A nanobody interface with Francisellaceae glutaredoxin 1

An isoleucine in a loop of glutaredoxin 1 from Francisellaceae marks the site studied here. With the phenylalanine next to it, it forms a hydrophobic patch, and the rest of the site takes in a strand bearing a glutamate and parts of the nearby helices. The binder is a nanobody of 120 residues.

Target sequence: MKVKIYTRNGCPYCVWAKQWFEENNIAFDETIIDDYAQRSKFYDEMNQSGKVIFPISTVPQIFIDDEHIGGFTELKANADKILNKK

Starting binder sequence: EVQLVESGGGLVQPGRSLTLSCAASGFTFSSRNSGWYRQAPGKQRELVAAINTIGTYYIDSVRGRFTISRDNAKNSIYLQMNSLRPEDTALYYCARTVKNPRTKYRVLYWGQGTQVTVSS

This is the structural model for those sequences.
């Protein structure tokens, strides 16, 4: 299982998402985008890329095996399916 | 050739349920991002629900009431719509998103749409 998460410092949902993966013994690769302009560019690029299943404007953003999950809300909503894939 | 055919729309009273179906030919849902969009009179088309190989997504106004699902054997996706409200009245489209749209939207293959009308 390949997990990629995009975050920023000072983001509670980012902390909660990482904790969820840690509690379930799932390794992840994190890219931290603290700069506001770089984060806005990231959203624009992703929204134009075809990689996301819905428009994004926040962090965290989570990808599992290159499939877009979304943020923490979507992680929790899809938790059972993700854990069965593990 | 890619084709998407929606069915299951109709006129129903508030609080009732409908199931929309979308059959695909020329591609498989199992390998692609797919979704349901709707367009109410005088409004822009909006995403309602989406599904990929791992998960699902819903807009807030339908979360808990609508369920998107996929049947790979029938190459179809479905939208179960419960507790329907008058504001759910719209033309519902099945769509597949393909990456590389120039805008913030992706290139979409669309069906013809199926009308859902929720009225007393």
């Amino acid at each position: 299982m390949k997990v990629k998460i995009y975050t920023r410092n000072g983001c509670p949902y980012c902390v909660w998402a990482k904790q969820w993966f840690e509690e379930n013994n799932i390794a992840f690769d994190e890219t931290i985008i603290d700069d506001y302009a770089q984060r806005s560019k990231f959203y624009d690029e992703m929204n134009q890329s075809g990689k996301v299943i819905f428009p994004i404007s926040t962090v965290p953003q989570i990808f599992i095996d290159d499939e877009h999950i979304g943020g923490f809300t979507e992680l929790k909503a899809n938790a059972d399916k993700i854990l069965n894939k593990k | 050739e890619v084709q998407l055919v929606e069915s299951g729309g109709g006129l129903v009273q508030p609080g009732r349920s409908l199931t929309l179906s979308c059959a695909a030919s020329g591609f498989t849902f199992s390998s692609r991002n797919s979704g349901w969009y709707r367009q109410a009179p005088g409004k822009q088309r909006e995403l309602v629900a989406a599904i990929n190989t791992i998960g699902t997504y819903y807009i807030d106004s339908v979360r808990g009431r609508f369920t998107i699902s996929r049947d790979n054997a029938k190459n179809s996706i479905y939208l179960q719509m419960n507790s329907l409200r008058p504001e759910d009245t719209a033309l519902y489209y099945c769509a597949r998103t393909v990456k590389n749209p120039r805008t913030k939207y992706r290139v979409l293959y669309w069906g013809q749409g199926t009308q859902v009308t929720v009225s007393s």

All structures and binding outcomes are computed predictions, untested by experiment. Residues are numbered sequentially along each chain, without an antibody scheme.

At the start, binder Asn33 (CDR1), Ala50 and Asn52 (both CDR2) surround the loop isoleucine, target Ile53, while binder Leu47 and Tyr57 rest against target Phe54. Each step mutates the reference, meaning the best design so far, beginning with this one.

Step 1. Carrying Thr103Ser and Lys104Arg, the binder is predicted to bind about as well as the reference. Neither of these CDR3 positions has a stable target contact beforehand. Ser103 still has none, and Arg104 only grazes target Glu45, Gln48 and Ser49, so both conservative changes appear peripheral to the interface. Neither is kept.

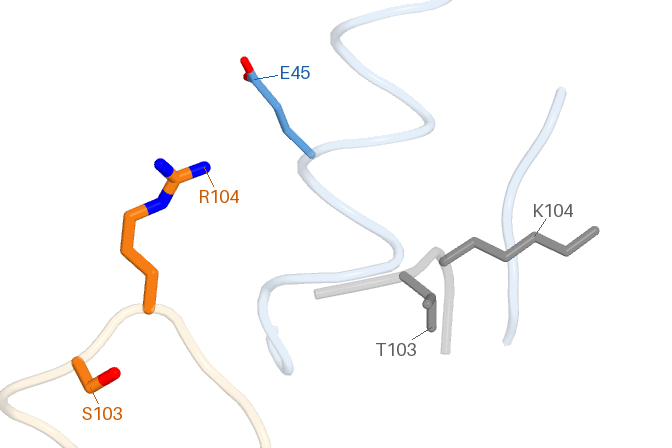
Lys104Arg and Thr103Ser with target Glu45, the old binder overlaid on the new pose, with old side chains gray, new ones orange and target residues blue. The close-ups each come from a single predicted structure, whose polar contacts are dashed; the description keeps to bonds found in a majority of the models.

Step 2. Benchmarked against the reference, the variant with Tyr57Arg and Arg106Ile ranks lower for predicted binding. In the reference, CDR2 Tyr57 lies against target Phe54 and Glu74, and CDR3 Arg106 against target Gly50. The variant cannot be placed reliably, so its contacts are unknown. Lost aromatic packing is a plausible cause, but the two mutations cannot be separated, and both are dropped.

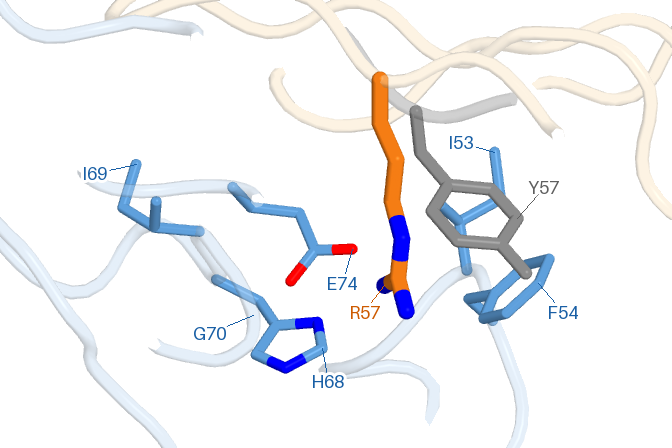
Tyr57Arg with target Ile53, Phe54, His68, Ile69, Gly70 and Glu74.

Step 3. The mutation examined here is Pro101Arg, and predicted binding holds roughly level. Neither proline nor arginine makes a lasting target contact from this CDR3 position, which probably explains why exchanging a rigid ring for a long, charged side chain matters little. The reference stays as it is.

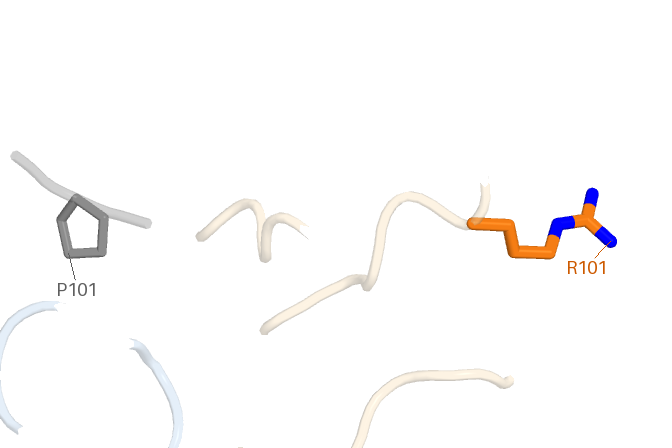
Pro101Arg, the old binder overlaid on the new pose, with no target residue near enough to draw.

Step 4. The mutation pair Thr53Arg and Thr97Pro is computed to outperform the reference. In CDR2, Thr53 touches and hydrogen-bonds to target Glu67. Arg53 still lies against that glutamate, forms a salt bridge with it and hydrogen-bonds to the backbone of target Asp65. CDR3 position 97 has no stable contact before or after. The contacts suggest that a long cation suits this acidic stretch, although a contribution from proline cannot be excluded. Both mutations enter the reference.

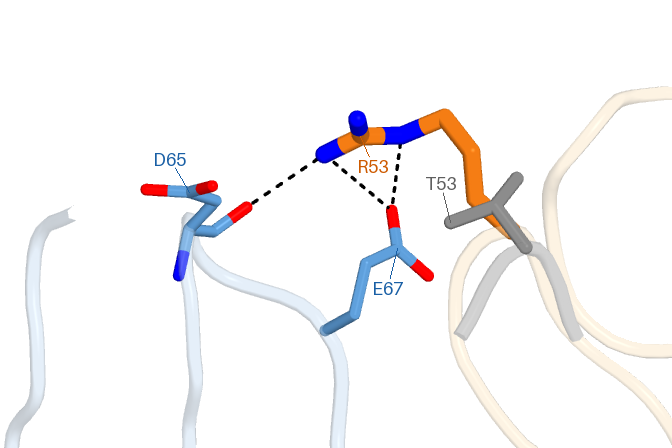
Thr53Arg with target Asp65 and Glu67.

Step 5. Modelling estimates that Asn33Asp and Arg53Ser together diminish binding. Binder Asn33 by now hydrogen-bonds to the backbone of target Gly50. Asp33 loses that bond and, while still touching target Ile53, brings a negative charge near target Glu67. Ser53 only brushes target Glu67 and Lys81, giving up the salt bridge and the Asp65 bond. Elsewhere, binder Asn52 loses its packing against Glu67, and Arg106 gains a hydrogen bond to the backbone of target Val52. Repulsion and lost charge pairing may both contribute, and the pair is discarded.

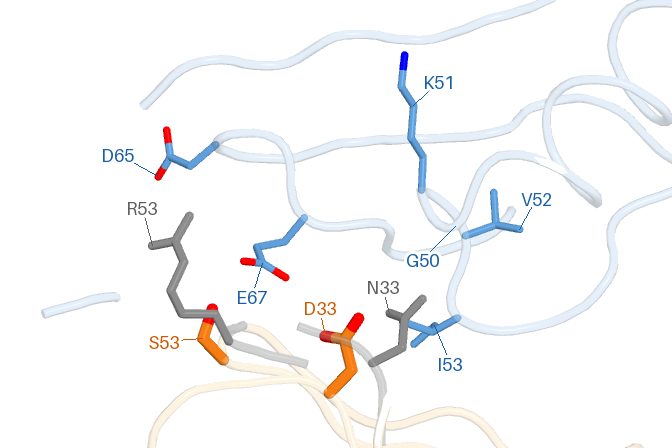
Asn33Asp and Arg53Ser with target Gly50 to Ile53, Asp65 and Glu67.

Step 6. If the binder is mutated by Arg53Glu, it is expected to bind less strongly than the reference. Glu53 still touches target Glu67, but the salt bridge and the bond to target Asp65 disappear. Binder Ile54 also loses contact with target Ile64, and binder Tyr57 with target Glu74. An acid facing acidic residues probably loosens the surrounding CDR2, and Arg53 is retained.

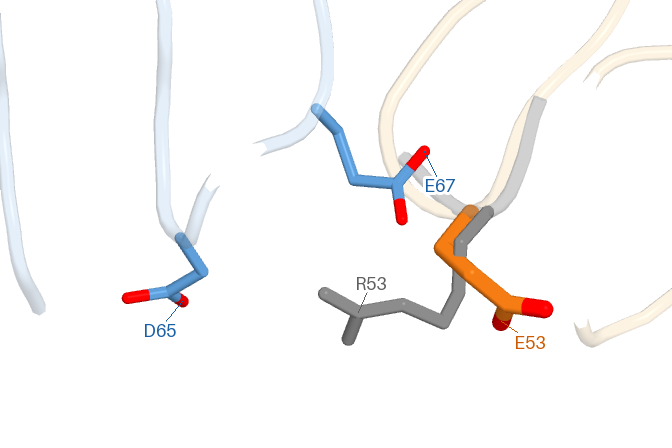
Arg53Glu with target Asp65 and Glu67.

Step 7. Carrying Asn52Leu and Tyr57Val, the binder is severely impaired in predicted binding. In the reference, Asn52 contacts target Ile53 and Glu67 and hydrogen-bonds to the backbone of target His68, while Tyr57 meets target Phe54 and Glu74. No dependable binding arrangement emerges for the variant. A leucine side chain cannot make that hydrogen bond, and valine lacks the reach of an aromatic ring, so either could be responsible. Neither is kept.

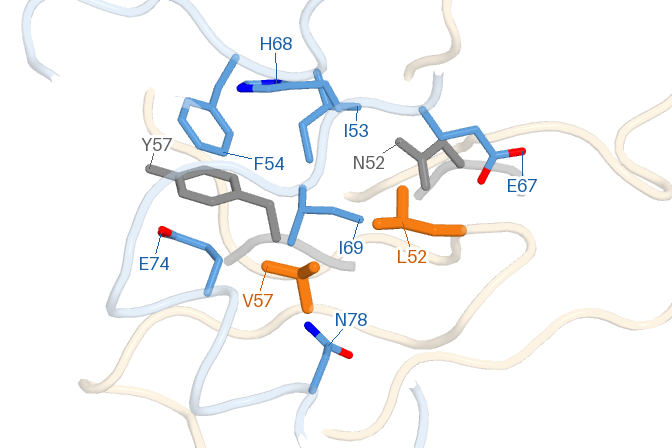
Asn52Leu and Tyr57Val with target residues including Ile53, Phe54, Glu67, His68 and Glu74.

Step 8. Benchmarked against the reference, the Arg106Ser variant ranks higher for predicted binding. Where Arg106 rests on target Gly50, Ser106 makes a backbone-to-backbone hydrogen bond with target Gln48 and also bonds to the backbone of target Ser49. The smaller side chain seems to let CDR3 approach the end of this helix, where main-chain groups are typically free to take partners. Ser106 joins the reference.

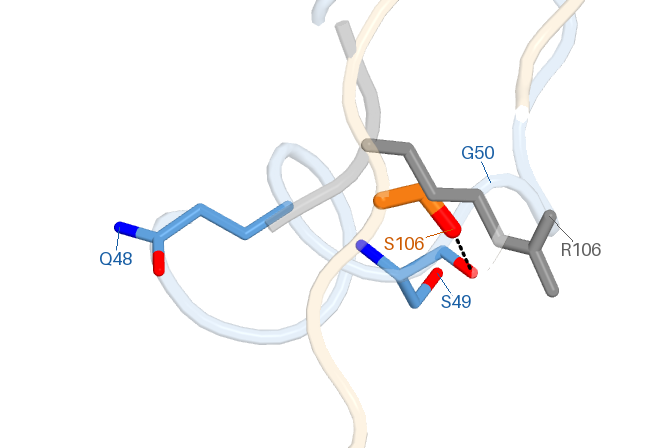
Arg106Ser with target Gln48, Ser49 and Gly50.

Step 9. The mutations examined here are Ile54Arg and Pro97Ala, and predicted binding worsens sharply. Binder Ile54 nestles among target Ile64, Glu67, Ile69 and Lys85, and in the current reference Pro97 lies against target Gly50. The variant's placement is too uncertain to assign contacts. A long cation would plausibly fit poorly beside two isoleucines and a lysine, though losing the proline may add to the cost. The reference is unchanged.

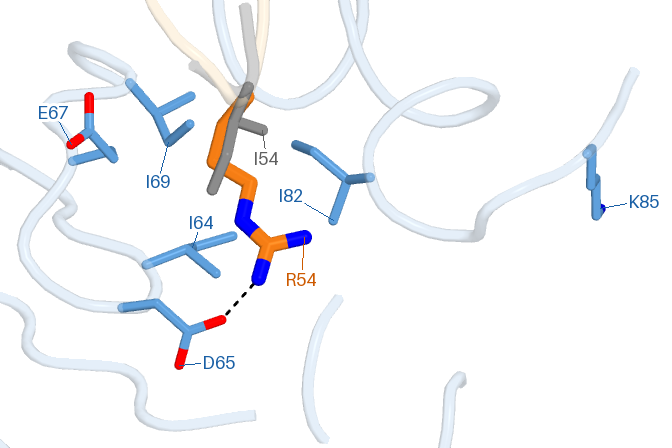
Ile54Arg with target Ile64, Asp65, Glu67, Ile69, Ile82 and Lys85.

Step 10. The single mutation Ile51Leu is computed to roughly match the reference. Both side chains make only glancing contact with target Ile53 from this CDR2 position. The exchange preserves size and hydrophobicity, which probably accounts for the similar result. Ile51 stays.

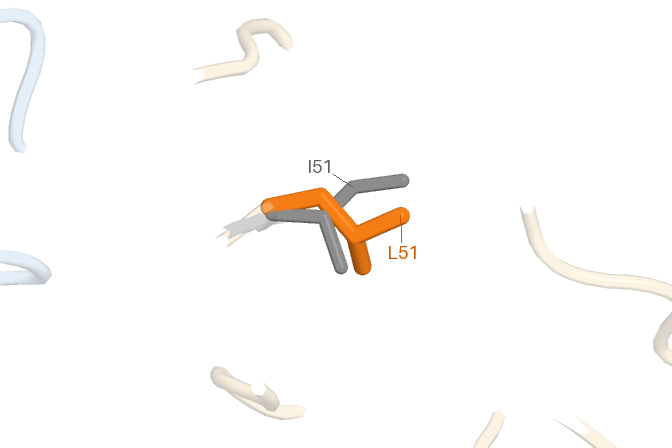
Ile51Leu, with no target residue near enough to draw.

Step 11. Modelling estimates that Pro97Asp and Tyr105Asn together weaken binding. Asp97 does not maintain the proline's contact with target Gly50, and Asn105 only skims target Gln48, against which the tyrosine packs. CDR3 thus appears to lose some of its hold on the helix end and adjoining loop, though the share due to each mutation is unresolved. Both are dropped.

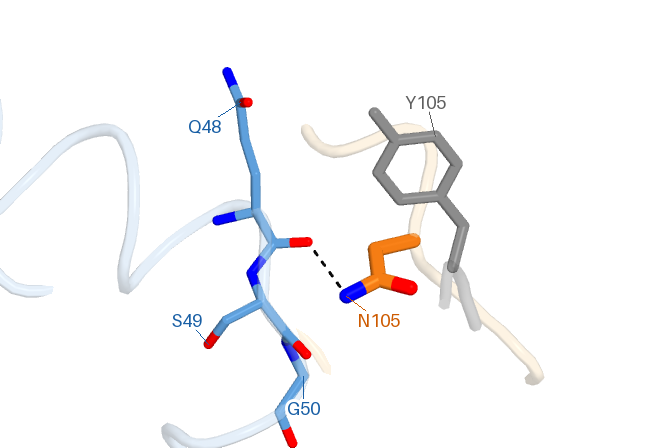
Tyr105Asn with target Gln48, Ser49 and Gly50, the old binder overlaid on the new pose.

Step 12. If the binder is mutated by Pro97Leu, it is expected to bind less strongly. Leu97 leaves target Gly50 and only grazes target Val52, and binder Ser106 loses its bond to the backbone of target Ser49. A new salt bridge between binder Arg63 and target Glu74 does not compensate. Proline's compact, rigid ring may therefore help shape CDR3 to fit here, and it is retained.

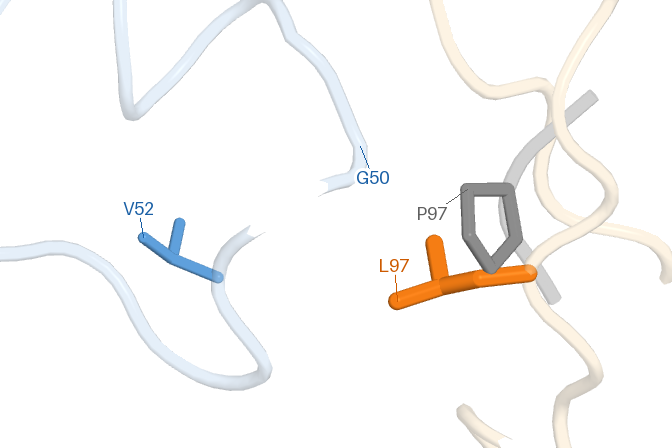
Pro97Leu with target Gly50 and Val52.

Step 13. Carrying Ile51Asp, the binder is impaired in predicted binding relative to the reference. The marginal contact with target Ile53 persists, but binder Arg53 loses a backbone hydrogen bond to target Glu67 that is present in the current reference. Since leucine is tolerated, the effect is probably indirect, with a hydrophobic residue at position 51 supporting the shape of CDR2. The mutation is not kept.

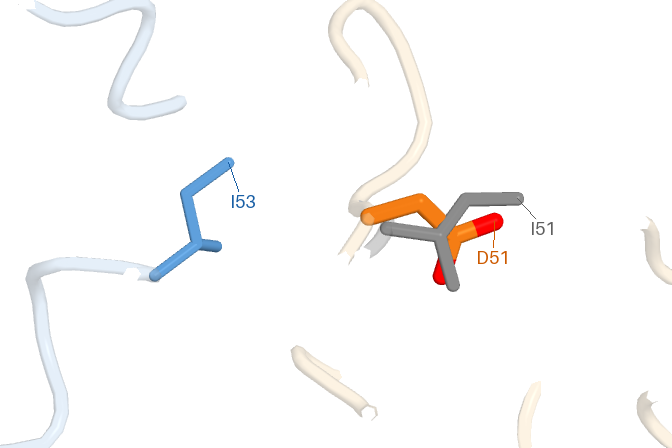
Ile51Asp with target Ile53.

Step 14. Benchmarked against the reference, the variant with Asn33Ser and Tyr105Glu ranks far lower for predicted binding. Ser33 lacks the bond to the backbone of target Gly50 and scarcely reaches target Ile53. Glu105 loses the tyrosine's contact with target Gln48, and binder Arg53 again loses its backbone bond to target Glu67. Poorer coverage of Ile53 and the added negative charge are both possible causes. The pair is discarded.

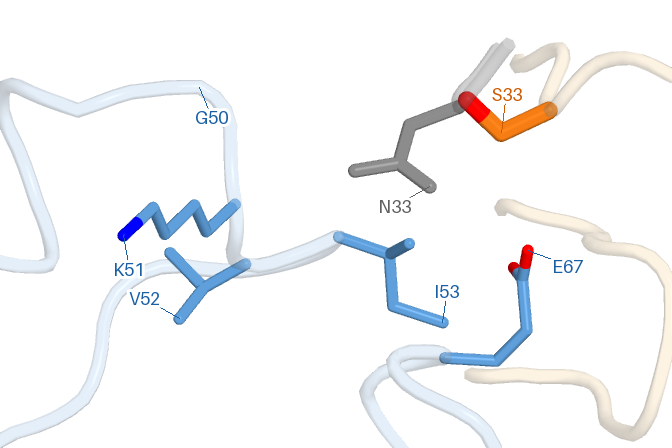
Asn33Ser with target Gly50 to Ile53 and Glu67.

Step 15. The mutation examined here is Arg53Lys, and predicted binding remains about the same. Lys53 keeps the packing and backbone hydrogen bond with target Glu67, but lacks the salt bridge and the bond to target Asp65. Those interactions thus seem dispensable, and a long, positive side chain near the acidic residues may be enough. The reference keeps Arg53.

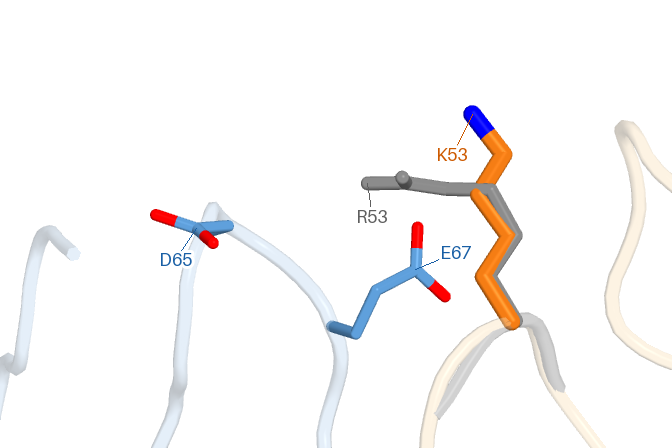
Arg53Lys with target Asp65 and Glu67.

Step 16. The mutation pair Asn33Leu and Tyr105Ser is computed to outperform the reference. Leu33 gives up the bond to target Gly50 but still packs against target Ile53, which binder Tyr57 now also contacts. Ser105 makes only slight contact with target Gln48, so the tyrosine's packing there appears unnecessary in this combination. A more hydrophobic enclosure of Ile53 is a likely explanation, although neither mutation is tested alone. Both are carried forward.

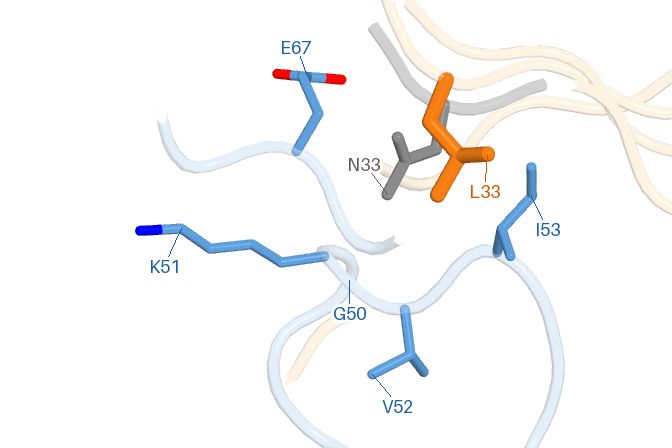
Asn33Leu with target Gly50 to Ile53 and Glu67.

The best design overall combines Asn33Leu, Thr53Arg, Thr97Pro, Tyr105Ser and Arg106Ser. It ranks far above the start in predicted binding, and its interface is modelled with confidence.

Final binder sequence: EVQLVESGGGLVQPGRSLTLSCAASGFTFSSRLSGWYRQAPGKQRELVAAINRIGTYYIDSVRGRFTISRDNAKNSIYLQMNSLRPEDTALYYCARPVKNPRTKSSVLYWGQGTQVTVSS

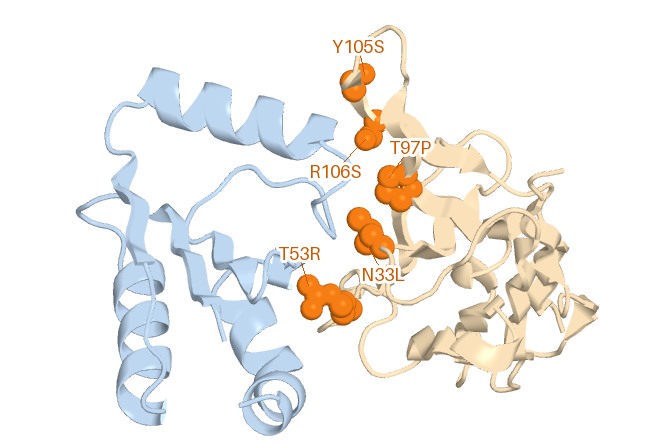
The whole final complex, with the target pale blue, the binder pale orange and side chains that differ from the start as orange spheres.

The predictions favor a binder that covers target Ile53 and Phe54 with mostly hydrophobic side chains, here Leu33, Leu47, Ala50 and the aromatic Tyr57. Along the target's strand, they favor a polar residue such as Asn52 to bond to the His68 backbone, an aliphatic one such as Ile54 against Ile64 and Ile69, and arginine or lysine at binder position 53 facing Glu67. Binder Thr56 adds hydrogen bonds to target Asn78 and Lys81. In CDR3, the rigid Pro97 and the small, polar Ser106 suit the target stretch from Gln48 to Gly50, while the changes tried at binder positions 101, 103 and 104 make little difference.

The predictions disfavor an acid at binder position 51 or 53 and leucine in place of Pro97. With less certainty, because the evidence comes from paired mutations, they also argue against aspartate or serine at binder position 33, leucine at 52, arginine at 54, glutamate at 105 and loss of the aromatic ring at 57.